The target was Transcription regulator PadR N-terminal domain-containing protein.

Target sequence: MTNIRLTKPTMAVLEALFGSTPDAPAWGLSICRQADLGPGTVYPILDRLLERGWVRSWDEEDAHPGRPARRFYEFTGAGRHQAREALEARAARRARFSLRPTGGAA

Starting binder sequence: MSSEERDLEIMLRLRRRLRRALRRNRRPSEEDIRDLAELARLFEKWDRLGLIIPPENFDAAMQLFYYFRKFTGRLFLPEEVIERQMRRLRQ

All structures, and all verdicts on whether a mutation strengthened, weakened or preserved binding, were computed rather than measured.

The first candidate carried I82Y in binder helix 4, where isoleucine had rested against target P39. It ranked far lower than the starting sequence. No reliable complex was predicted, possibly because tyrosine was too large for this spot.

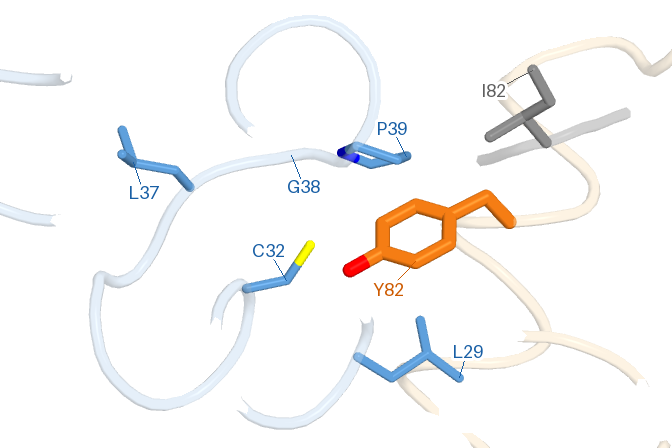
I82Y beside target L29, C32 and P39, with the old side chain gray, the new one orange and target residues blue. Throughout, dashed lines are the polar contacts of just the one model drawn; the discussion ignores those that don't recur across predictions.

P55M replaced a helix 3 proline that lay against target W27. Computed binding went down sharply. The binder could not be placed with confidence, so contacts offered no explanation.

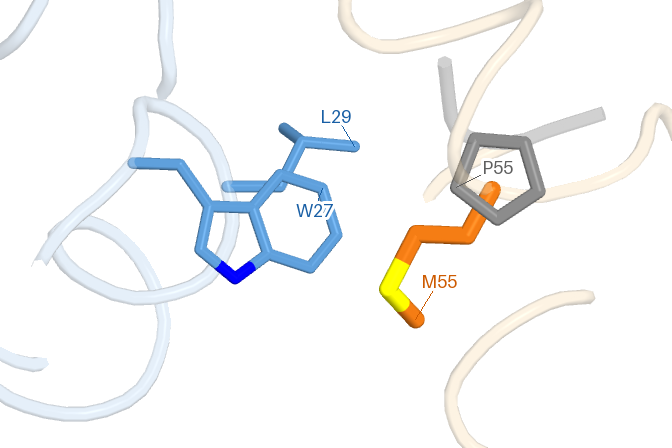
P55M beside target W27 and L29.

Q63W and K70N came together in helix 3, where glutamine had touched target Y43 and R71, and lysine had formed salt bridges with target D47 and E51. Predicted binding was weaker. Tryptophan kept the same partners, but asparagine only grazed D47. The lost charge pairs were a plausible cause, though neither mutation was tested alone.

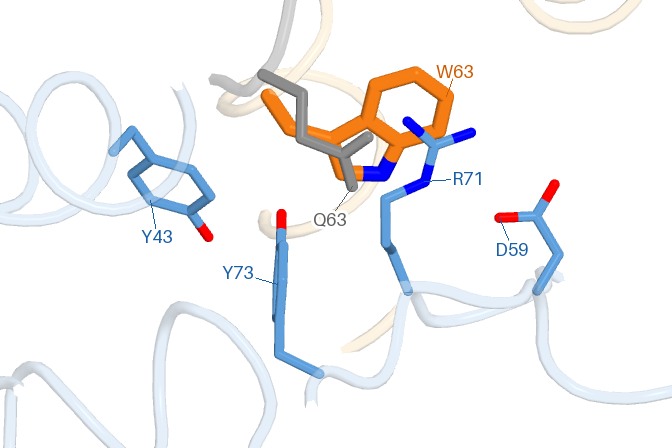
Q63W among target Y43, D59, R71 and Y73.

Also in helix 3, E56I removed a glutamate lying against target R70, and D59M removed an aspartate that touched target W27 and hydrogen-bonded to target Y43 and the R71 backbone. The pair was far inferior by the score. With no dependable pose, the loss of those hydrogen bonds was only a possible reason.

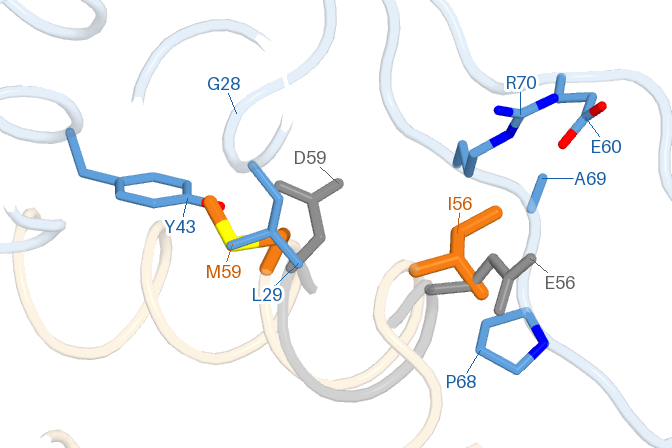
D59M and E56I laid onto the earlier design's pose, near target Y43, P68 and R70.

L22E put an acid in helix 1, at a leucine with no consistent target contact. Computed binding went up greatly, and this candidate became the parent sequence. The glutamate formed a salt bridge with target R71, and probably also offset repulsion between that arginine and binder R19.

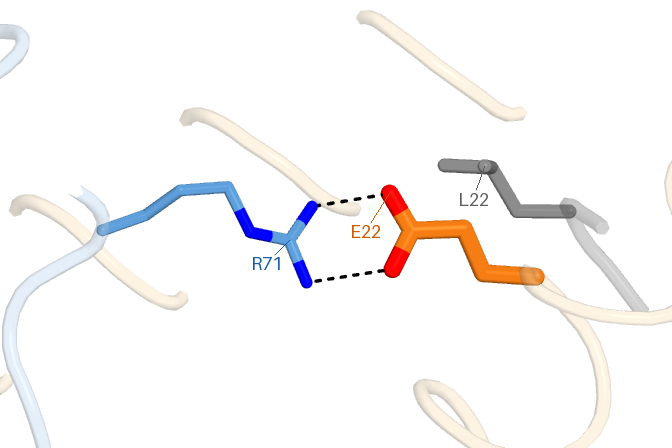
L22E beside target R71.

D59H altered the binder aspartate, which now touched target W27 and L29 and hydrogen-bonded to Y43. Predicted binding was much weaker. Histidine retained those partners and added target G28, but binder F58 lost target L29, and binder Y66 lost target P44 and a hydrogen bond to the G40 backbone. The larger ring may have displaced its neighbours, or the negative charge may have mattered.

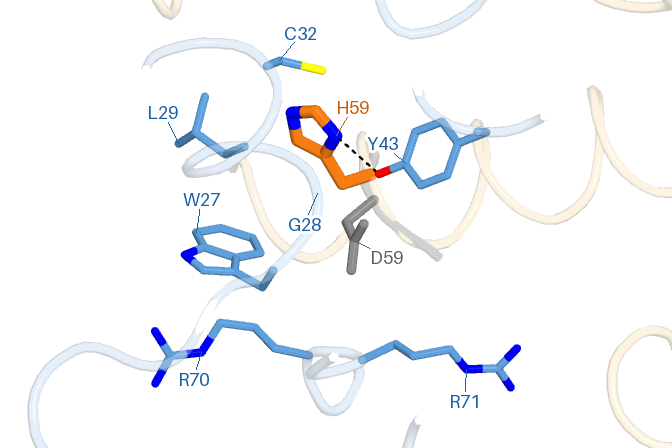
D59H among target W27, G28, L29 and Y43.

The next candidate combined E22M, at the salt bridge to target R71, with R69W, at a helix 3 arginine that brushed target G40 and P44. It ranked lower than the parent sequence. Methionine scarcely reached R71, and tryptophan found no lasting partner. Losing the salt bridge was the likeliest cost, although R69W may have contributed.

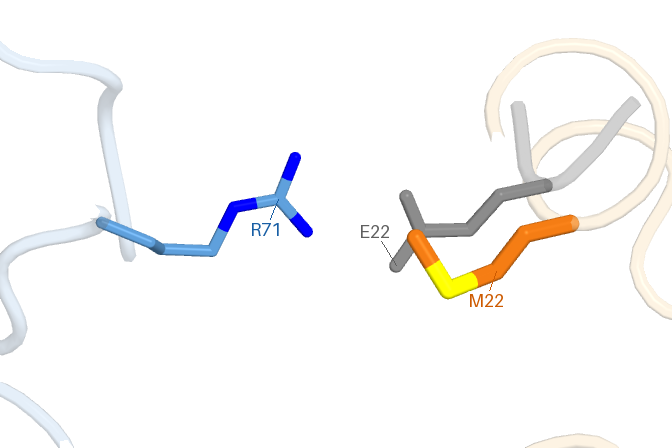
E22M beside target R71.

D59M was then paired with Y66S in helix 3. The aspartate had hydrogen-bonded to target Y43, while the tyrosine had covered target P39, G40, Y43 and P44. Computed binding went down steeply. The binder shifted, methionine met target G28, L29 and Y43 without the hydrogen bond, and serine touched only Y43. The salt bridge from binder R19 to target D59 also disappeared, suggesting a disturbance well beyond the mutated sites.

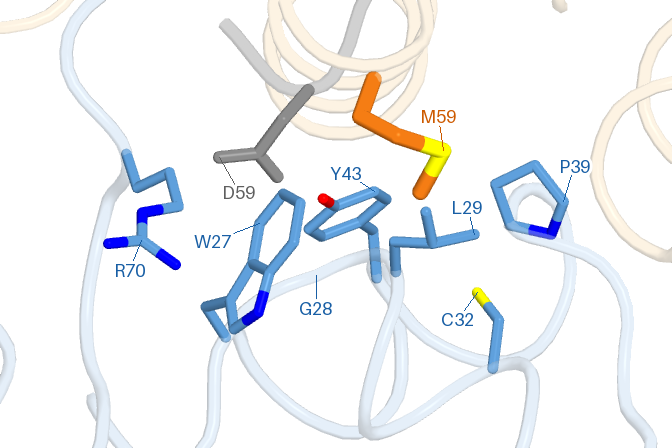
D59M among target W27, G28, L29 and Y43.

Y67A trimmed a helix 3 tyrosine that skimmed target D47, while I82M replaced the isoleucine on target P39. This candidate was far inferior by the score. Alanine made no steady contact, methionine hardly met P39, and binder K70 lost its salt bridge to target D47. Either mutation could have loosened the seating of helices 3 and 4.

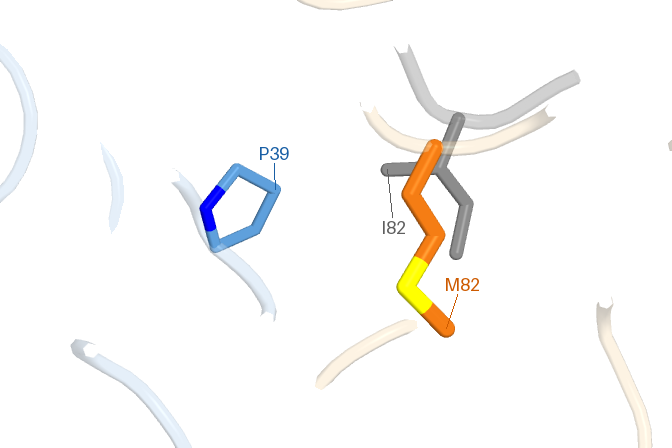
I82M beside target P39.

I10L changed a helix 1 residue with no regular target partner, and N57V changed a helix 3 asparagine lying on target P68. Predicted binding was stronger, and both mutations entered the parent sequence. Leucine stayed out of contact and valine stayed on P68, while binder F58 gained target P39 and binder P55 eased away from target W27. A nonpolar side chain plausibly suited the proline ring better, but the two effects were not separated.

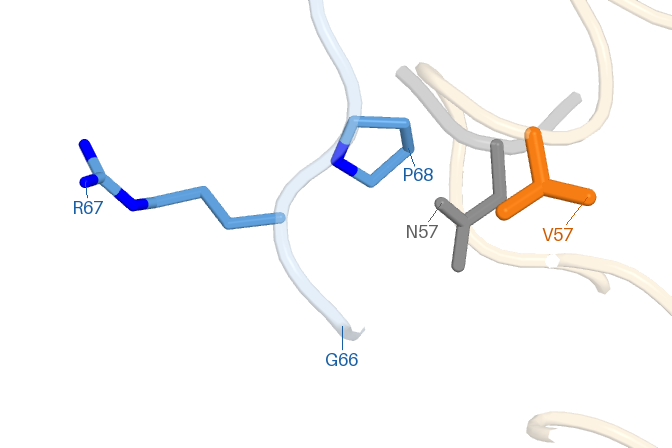
N57V beside target G66, R67 and P68.

P55S and F58L followed in helix 3, where proline lightly touched target W27 and L29, and phenylalanine pressed against target L29 and P39. The candidate ranked lower. Serine kept the light contacts, whereas leucine held neither of its predecessor's partners. The aromatic ring's reach probably mattered, though the proline's rigidity may have too.

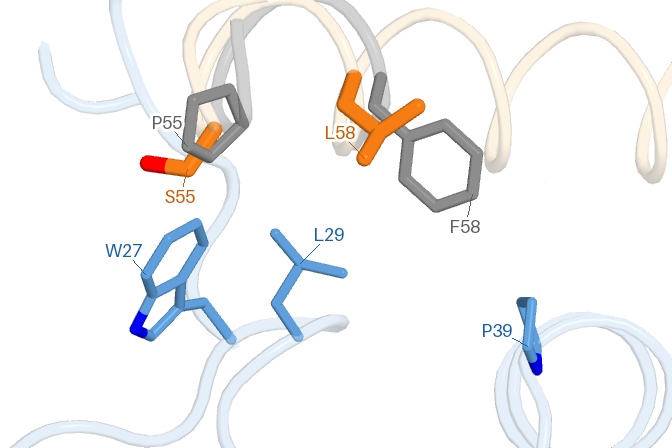
F58L and P55S near target W27, L29 and P39.

Y66S was next tried alone, removing the ring that lay over target G40, Y43 and P44. Computed binding was essentially unchanged, and the parent sequence was kept. Serine touched Y43 and hydrogen-bonded to target D47, which lost its salt bridge with binder K70. The new bond may have compensated for lost contacts. This pointed toward D59M as the main problem in their earlier pairing, although the parent sequence had since changed.

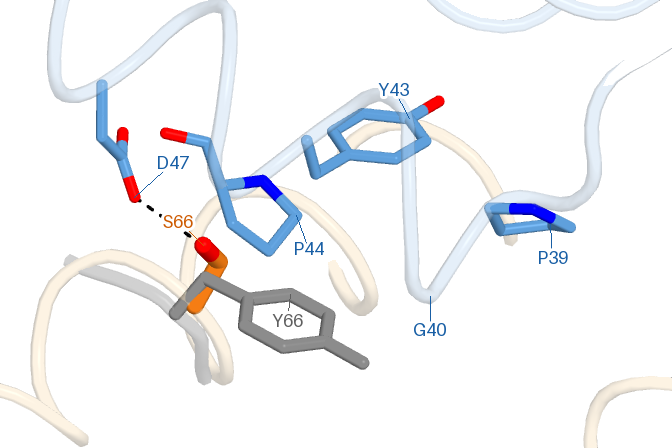
Y66S among target G40, Y43, P44 and D47.

R15I replaced a helix 1 arginine that leaned on target P68. It was superior by the score and joined the parent sequence. Isoleucine kept that contact, binder A60 also reached P68, and binder R19 hydrogen-bonded to the backbone of target A69. A compact, uncharged side chain probably fitted better against this arginine-rich loop.

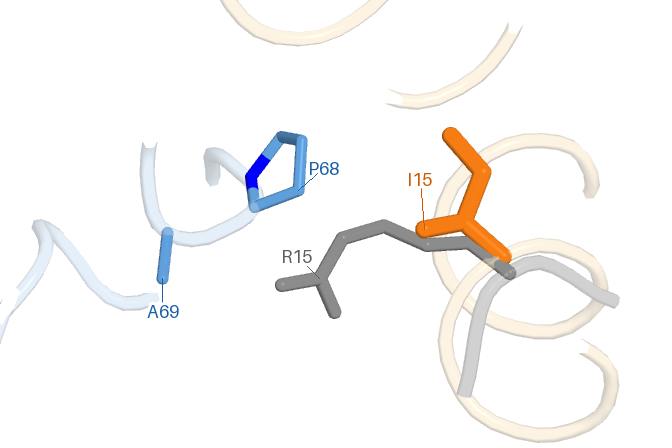
R15I beside target P68 and A69.

I82V shortened the helix 4 side chain on target P39. It ranked about level with the parent sequence and was not retained. Valine still sat against P39, suggesting that a small branched residue sufficed where the tyrosine and methionine candidates had fared poorly.

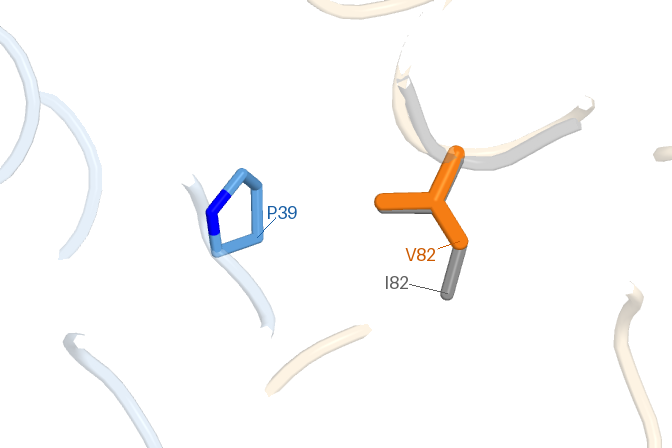
I82V beside target P39.

Another candidate joined V57W to I82V, changing the residues on target P68 and P39, respectively. Predicted binding stayed about the same, and neither mutation was carried forward. Binder V82 held P39, while tryptophan spread across target G66, R67 and P68. Hydrogen bonds formed from binder R16 and D59 to the backbones of target P65 and R71, but binder E56 and A60 lost P68, so gains and losses may have cancelled.

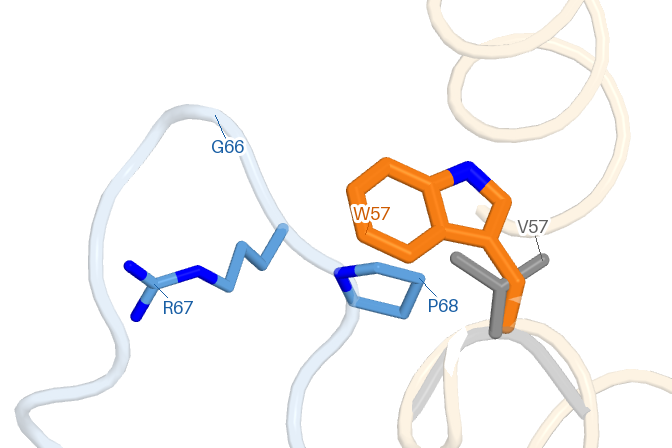
V57W beside target G66, R67 and P68.

E56K reversed the charge of a helix 3 residue that touched target R67, P68 and R70 and formed a salt bridge with R67. Computed binding held steady, leaving the parent sequence in place. Lysine kept the packing and paired with target E60 instead, while lying near the like-charged R70. Either charge could apparently find a partner here.

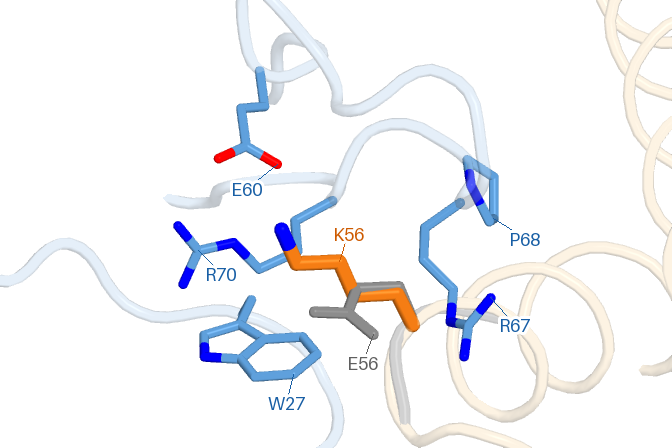
E56K among target E60, R67, P68 and R70.

V57F put an aromatic ring in place of the valine on target P68. The candidate was comparable by the score and was not adopted. Phenylalanine added target R67, and the backbone hydrogen bonds seen with tryptophan returned. However, binder E56 lost P68 and binder K70 lost its bridge to target D47, perhaps another even trade.

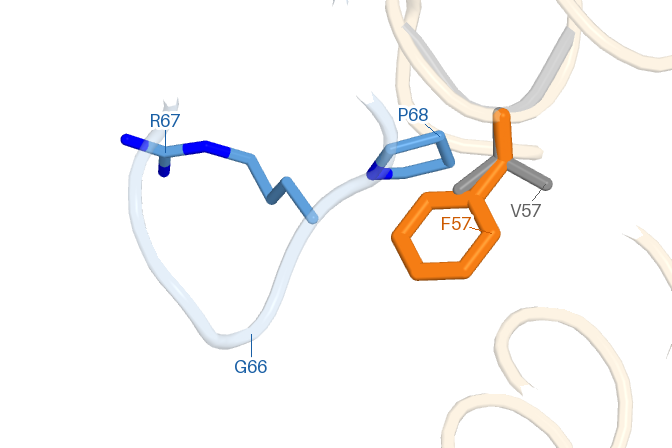
V57F beside target G66, R67 and P68.

V57Y exchanged the same valine on target P68 for tyrosine. It ranked about the same, so valine stayed. Tyrosine touched target R67 and P68 and hydrogen-bonded to the G66 backbone, while binder A60 lost P68 and binder K70 again lost its bridge to target D47. As with the other rings, extra loop contact seemed to come at a cost elsewhere.

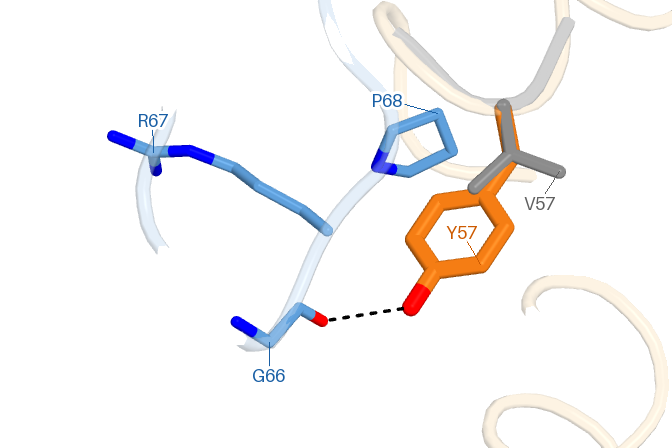
V57Y beside target G66, R67 and P68.

The best design overall carried I10L, R15I, L22E and N57V. Its predicted binding was far stronger than that of the starting sequence, and its interface was modelled with confidence.

Final binder sequence: MSSEERDLELMLRLIRRLRRAERRNRRPSEEDIRDLAELARLFEKWDRLGLIIPPEVFDAAMQLFYYFRKFTGRLFLPEEVIERQMRRLRQ

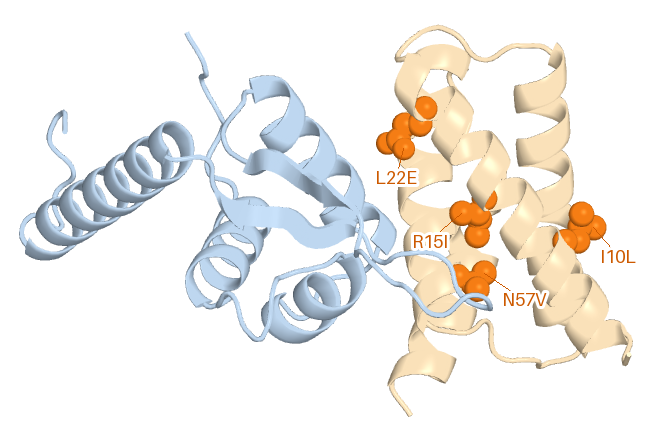
The final complex, with the target pale blue, the binder pale orange and side chains that differ from the start as orange spheres.

The predictions favored an acid at binder position 22 to pair with target R71, and compact nonpolar residues at 15 and 57 against target P68. In helix 3, they favored aspartate at 59 for target Y43, phenylalanine at 58 for target L29 and P39, and keeping Q63 and K70, though the evidence for 58, 63 and 70 came from paired mutations. Binder position 82 suited isoleucine or valine against target P39. Binder M62 and M86 also met that proline but were never varied.

Lysine at binder position 56, aromatic rings at 57 and serine at 66 were tolerated without predicted gain. The clearest things to avoid were replacing binder D59, putting methionine at 55 and putting tyrosine at 82. Candidates that gave up E22 or combined Y67A with I82M also ranked lower.